The starting design is an 80-residue helical minibinder that sits against a largely helical surface of restriction endonuclease subunit S from Pseudomonadota.

Target sequence: MIIPPTWMWRSVSELSAKVTDGVHKKPTYIDNGVPFLTVGNLTAGPGIDFSTTRFVSEDDHAEYCKRTYPERDDILVTKDGTLGVVRRIETDQPFSIFVSLALVKLVDKRQSPYVSLALASPHLQIQMKGVGTGLQHIHLTDLRKDLLPLPPLDEQAEIVRRVESLFAFADRLEARLQTAQSATERLTPALLAKAFRGELVPQDPNDEPASELLRRLQQDAPSSSTRRGRKSAA

Starting binder sequence: SELERIARDAERELREEFGIDISLEDFLRLPAGGGASIALVLIAQRPGGRLSDETLRQWGGPPSPAMQELVDYAERRARS

Backbone model:
Amino acid sequence: MIIPPTWMWRSVSELSAKVTDGVHKKPTYIDNGVPFLTVGNLTAGPGIDFSTTRFVSEDDHAEYCKRTYPERDDILVTKDGTLGVVRRIETDQPFSIFVSLALVKLVDKRQSPYVSLALASPHLQIQMKGVGTGLQHIHLTDLRKDLLPLPPLDEQAEIVRRVESLFAFADRLEARLQTAQSATERLTPALLAKAFRGELVPQDPNDEPASELLRRLQQDAPSSSTRRGRKSAA
Amino acid sequence: SELERIARDAERELREEFGIDISLEDFLRLPAGGGASIALVLIAQRPGGRLSDETLRQWGGPPSPAMQELVDYAERRARS
């Protein structure tokens, strides 16, 4: 891949103060406490799902933080199970993570919006997961070596802004398509009335609609209350 | 048709609002979360450049199922 002369190739390691993973042993769970995240909390939706977490004690969380300290603008990457799901931490809520999650803590947190987008890109996903290898794990040593194209900081901000706007456009386009499909189904009452008057050829008005065809395809139906334009999951 | 209007509106908005000269087909093939792919679209299109088919293959993916109907329509329209 060719990059502009003002850009540079940088490894995840070169950009990071720390690249680590979470707790290597099953923690002691309690009924209320500090959220403890696993892969399922990253794969449940477009962001980080705190609604279904288990919990650990504040003492255990403090102990875990000696090695792995998630905070705002750090980047989480799934390295087991569903591989390569990338989430930027956008909350100040404390939490701990399981070993199935990698934590990328950047030296310059201003780069986190761009770096999280870059890691989610097909180019970086191929580096993390390999081409046609059926890789079952992402090793931290390999994650640290992954190379990403790094623009100047002001270009990073512009790229992020334009990407977010394009995702919002894509969400609006999908919503328009779904609305148009629903309106088309309502606009066939004349066809249904003709069939009913005929009584000779009963038809199921829902068997053939484009909505059924679309539903048989991959489920990524939007929610108007969800920020799908910022979803970096691949 | 309604799909035809949606396609024309979408291509116009990409060109006019975003300054991106990319076909609707190619845009819909960008994966969700393909932020760096879009970032390089923006760079390659300075001042209004176009991504090559090879770059789109490398960085793109299949469209969502809901979007595939619109891609198929746009391709049929482009051939007629």

Binder helix 1 runs along the target helix spanning R162 to L177. Its residues E13, L14 and F18 gather around target F169, while D9 and E13 form salt bridges with target R176 and R172, respectively. Binder helix 3 reaches target W7, I159 and L166, and helix 5 rests on target L173 and E174.

Every structure here, and every gain, loss or lack of change, is a computational estimate rather than a measurement. Each trial mutates the best binder so far, called the baseline, and is compared with it.

Trial 1, F18L+S37Y, is predicted to be neutral. Binder F18 lies against target S165, L166 and F169 and makes a backbone hydrogen bond to R162, whereas leucine keeps only the F169 contact. Meanwhile the pose shifts, and binder Y37 covers target S121, P122 and H123, a patch that serine hardly reaches. A loss at one site may offset a gain at the other. The starting design remains the baseline.

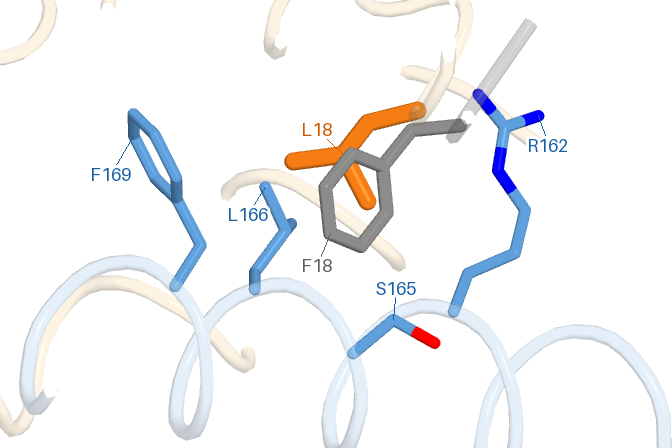
F18L beside target R162, S165, L166 and F169, with the old side chain in gray, the new one in orange and target residues in blue. These views use one predicted model apiece and draw its polar contacts as dashes; some don't hold up in repeat predictions, and the text doesn't count them.

In trial 2, R46H+A66L leaves the score about level. Binder position 46 has no consistent partner as either arginine or histidine. Binder A66 only grazes target E174 and L177, and leucine, despite its size, finds no lasting contact in the shifted pose. Neither mutation is kept.

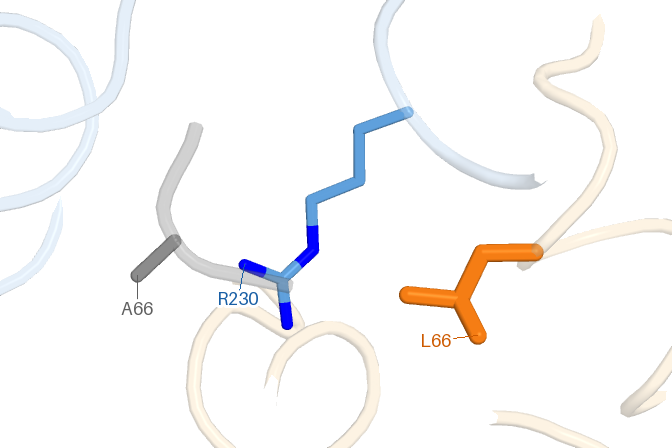
A66L near target R230, with the old binder laid onto the new pose.

Trial 3 tests F18H+P47A, which is predicted to be beneficial. Binder H18 preserves the contacts of phenylalanine and adds a hydrogen bond to target S165: a flat ring with polar nitrogens plausibly suits a site where a hydroxyl borders hydrophobic side chains. The binder repositions, with A47 meeting target P4, where proline had no regular partner, and A66 meeting target Q178. Either mutation could be responsible, and both enter the baseline.

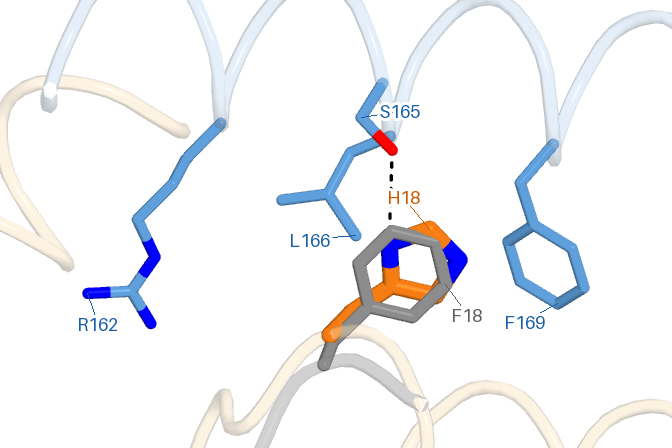
F18H with target R162, S165, L166 and F169.

The pair in trial 4, A10M+E13M, is far inferior by the score and is discarded. In the baseline, binder A10 fits against target F169 and L173, and binder E13 touches F169 while pairing with R172. The variant cannot be placed reliably, so its contacts are unknown. Crowding at position 10 and loss of the salt bridge are both reasonable suspects.

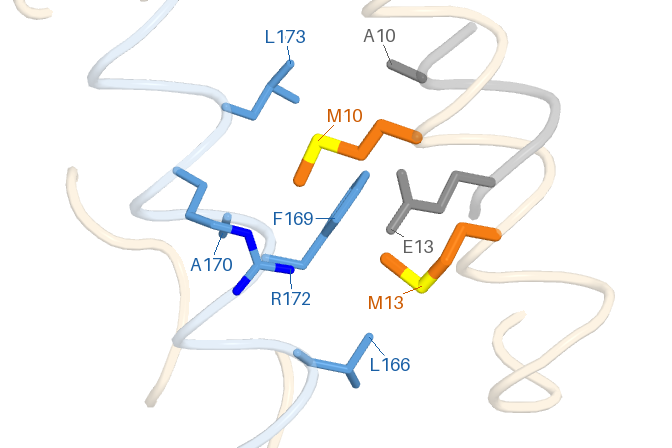
A10M+E13M with target F169, R172, L173 and their neighbors.

Trial 5 makes the single mutation G35P, predicted to be deleterious. Binder G35, in helix 3, only brushes target L117, V163 and F167. Proline settles against L117 and F167, the pose moves, and binder M67 picks up target L177. These added contacts do not explain the decline, and the baseline is unchanged.

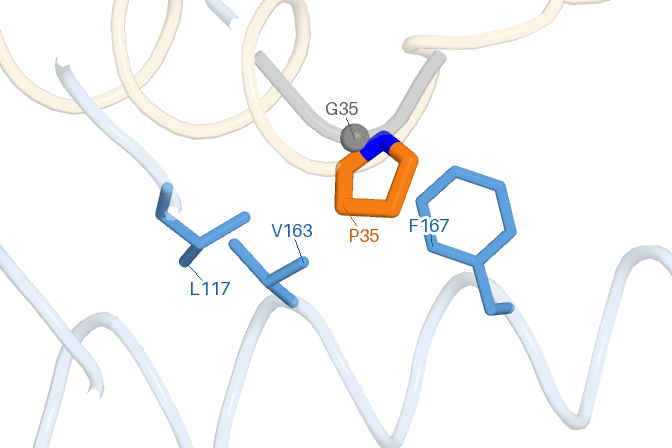
G35P with target L117, V163 and F167.

With G49V, trial 6 yields a variant that is superior by the score. Glycine in this binder loop has no stable contact, but valine reaches target I2. A small hydrophobic contact with the target's N-terminus may account for the gain, as may a less flexible loop. V49 is carried forward.

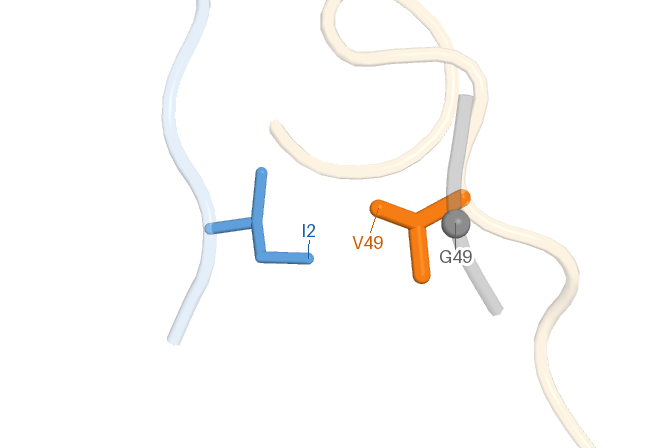
G49V beside target I2.

Trial 7 applies G35P to the baseline that now contains V49, and here it is predicted to be beneficial. Proline again replaces glancing contacts with packing against target L117 and F167. This time, as the pose shifts, binder P31 gains target F167, while binder L40 leaves target M1 and binder A47 leaves target I3 and P4. P35 joins the baseline. Only G49V separates this background from that of trial 5, so the value of proline appears to depend on how the rest of the binder sits. A rejected mutation can be worth retesting after another change.

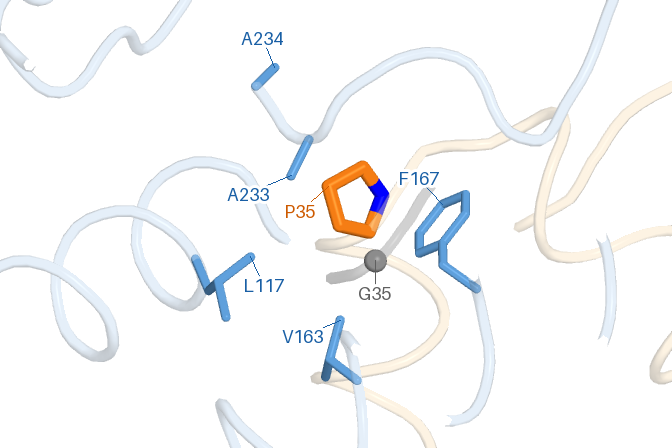
G35P with target L117, V163, F167, A233 and A234.

L40Y, in trial 8, is superior by the score and is retained. Leucine and tyrosine both lie on target S121, P122 and H123, a partly polar patch that may better suit a ring bearing a hydroxyl. The benefit could also come from the accompanying movement, which brings binder P31 onto target A170 and binder L42 onto target V163. Not every change looks favorable: binder A36 loses target S121, and binder R46 leaves target P4 and approaches the like-charged R162.

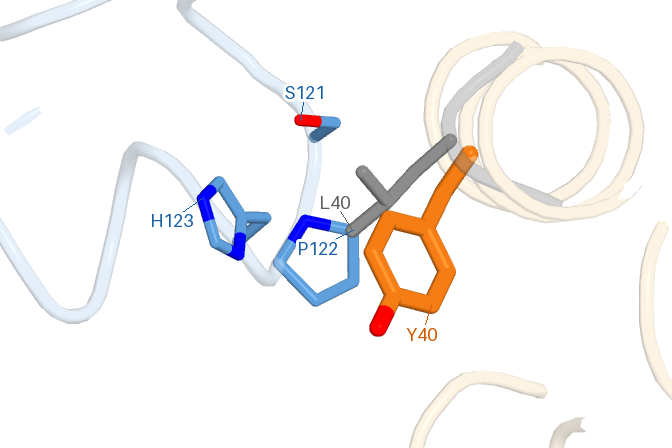
L40Y against target S121, P122 and H123.

Trial 9, I38G+I43V, is predicted to be strongly deleterious. Binder I38 occupies a hydrophobic patch of target V163, L166 and F167, while glycine scarcely reaches even V163. Shortening binder I43 keeps target W7 but gives up Y114 and P149. The pose changes, and the hydrogen bond from binder H18 to target S165 is among the losses. Glycine probably both leaves a gap and weakens helix 3, though its effect is not isolated. Both mutations are dropped.

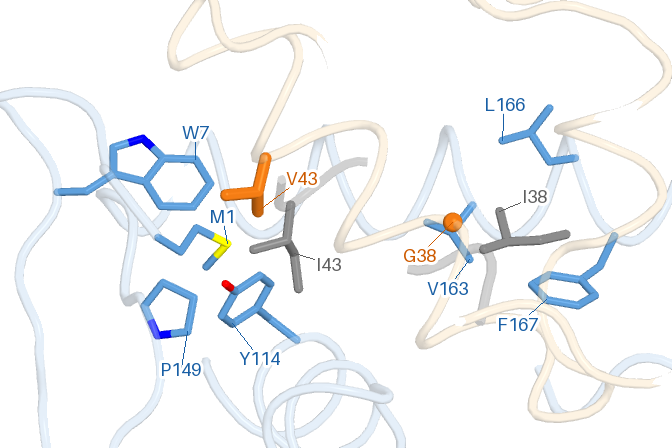
I38G+I43V with target residues including W7, Y114, P149, V163, L166 and F167.

In trial 10, A39R+V49F proves far inferior by the score. In the baseline, binder A39 touches target L117 and binder V49 touches target M1; for the variant, no dependable pose emerges. A long, charged arginine may fit poorly against leucine, or phenylalanine may be too bulky for the loop site. The baseline stands.

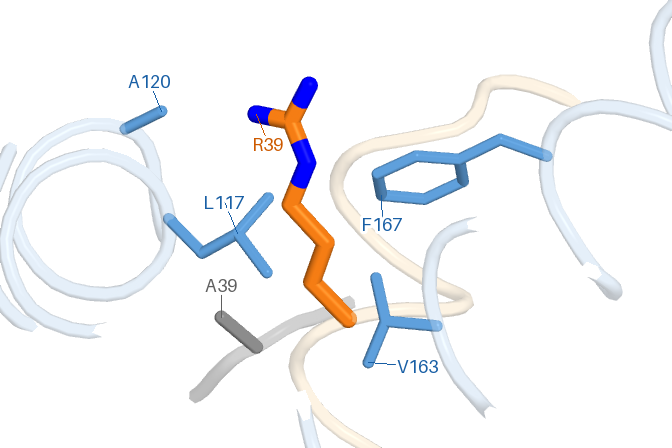
A39R with target L117, A120, V163 and F167.

Trial 11 combines P31V+Y40Q and is predicted to be beneficial. Binder V31 keeps proline's partners, target F167 and A170. Binder Q40 still lies on target S121 and P122, and its amide adds hydrogen bonds to S121 and the backbone of H123, which tyrosine did not make. Elsewhere, binder R46 and A47 regain target P4 and binder M67 meets target A170, although binder I38 and L42 lose some hydrophobic packing. The hydrogen bonds are an attractive explanation, but valine may contribute too. The pair is carried forward.

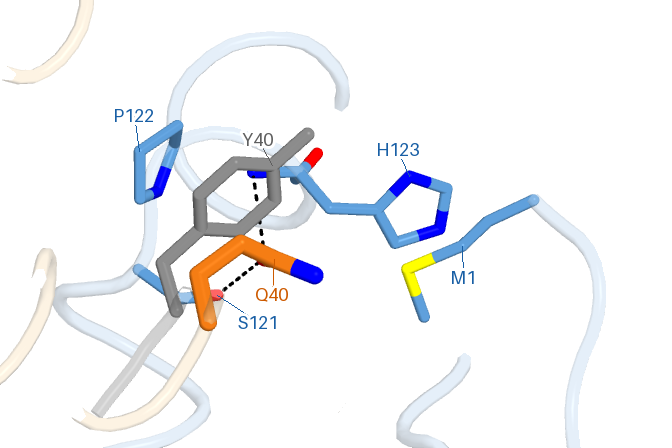
Y40Q with target M1, S121, P122 and H123.

For I20L, trial 12, the prediction is neutral. Either isomer in this binder loop rests on target L166, suggesting that the exact branching matters little. Binder G19 loses a backbone hydrogen bond to target R162, while binder R5 is no longer near the like charge of target R176. The baseline keeps I20.

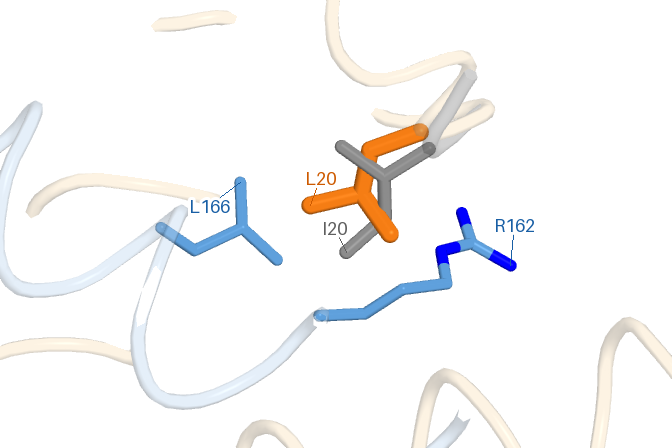
I20L beside target R162 and L166.

Trial 13, G61S, makes no appreciable difference to the score and is not adopted. Neither residue at this binder loop position engages the target consistently. Farther away, binder R5 parts from target R176 and binder I38 from target V163, with no evident net effect.

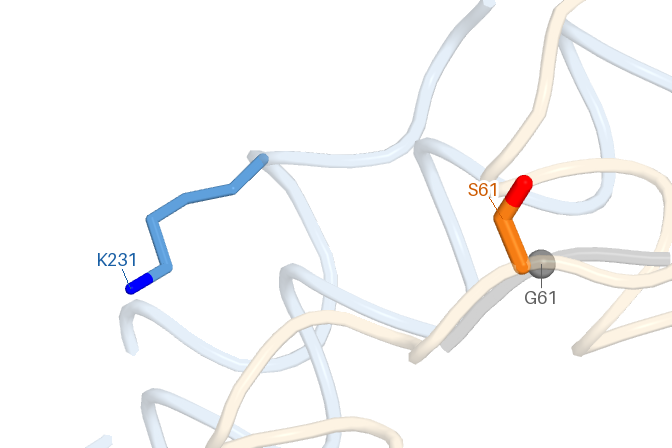
G61S with target K231.

E69A+E75A, in trial 14, is predicted to be neutral. Alanine removes the hydrogen bond from binder E69 to target Q181, and binder position 75 has no persistent contact before or after. That bond seems to be worth little, perhaps because water can satisfy the same groups. Both glutamates stay in the baseline.

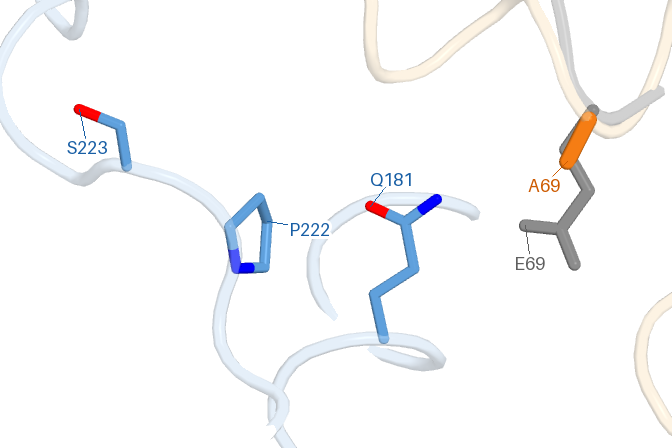
E69A with target Q181, P222 and S223.

Trial 15 introduces I43A, which scores about the same as the baseline and is not kept. Isoleucine touches target W7 and Y114, and alanine retains only W7. Binder Q40 trades its hydrogen bond to target S121 for packing on H123. This tolerance of a small residue suggests that I38G was the more damaging mutation in trial 9, although the backgrounds differ.

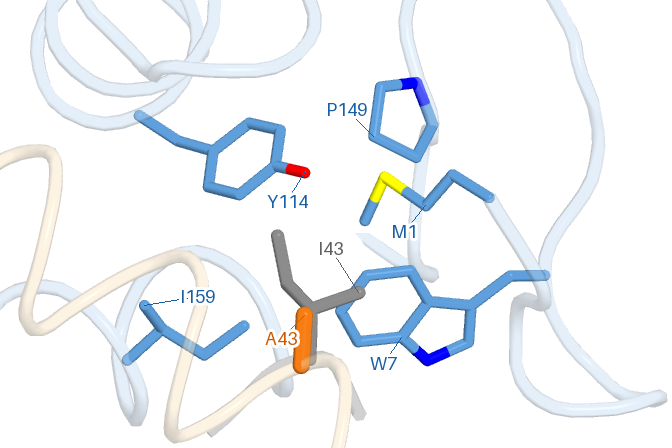
I43A with target M1, W7, Y114, P149 and I159.

The best design overall is the variant from trial 11. It carries F18H+P31V+G35P+L40Q+P47A+G49V relative to the start, is far superior to it by the score, and has a confidently predicted interface.

Final binder sequence: SELERIARDAERELREEHGIDISLEDFLRLVAGGPASIAQVLIAQRAGVRLSDETLRQWGGPPSPAMQELVDYAERRARS

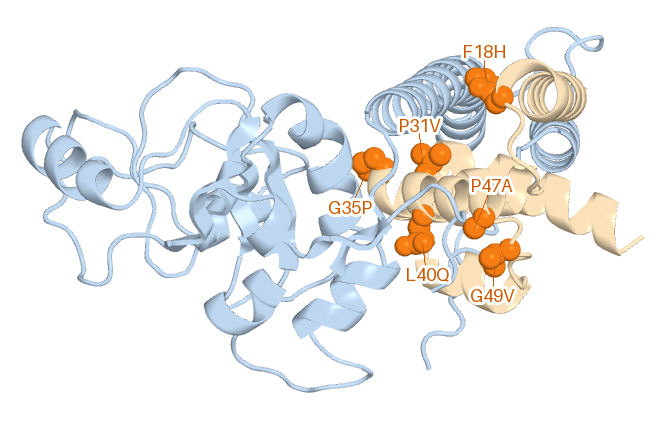
The final complex, with the target in pale blue, the binder in pale orange and side chains that differ from the start as orange spheres.

Against this target, the predictions favor hydrophobic coverage of the helix from V163 to L177, supplied by binder I6, A10, L14, I20, F27, V31, I38, M67 and L70, with binder D9 and E13 facing target R176 and R172. Where the surface turns partly polar, the preferred designs carry side chains that can both pack and hydrogen bond: histidine at binder position 18, beside target S165, and glutamine at 40, beside target S121 to H123, though each arrived with a second mutation. Valine is favored at binder position 49, near the target's N-terminus, and proline at 35, against target L117 and F167, is favored only with that valine present.

Binder positions 20, 43, 61, 69 and 75 tolerate the substitutions tried without gaining from them. The predictions argue against stripping the side chain from binder I38, putting bulk or charge at the snug alanines 10 and 39, enlarging V49, or giving up the E13 salt bridge, with the caution that each of these warnings comes from a paired mutation.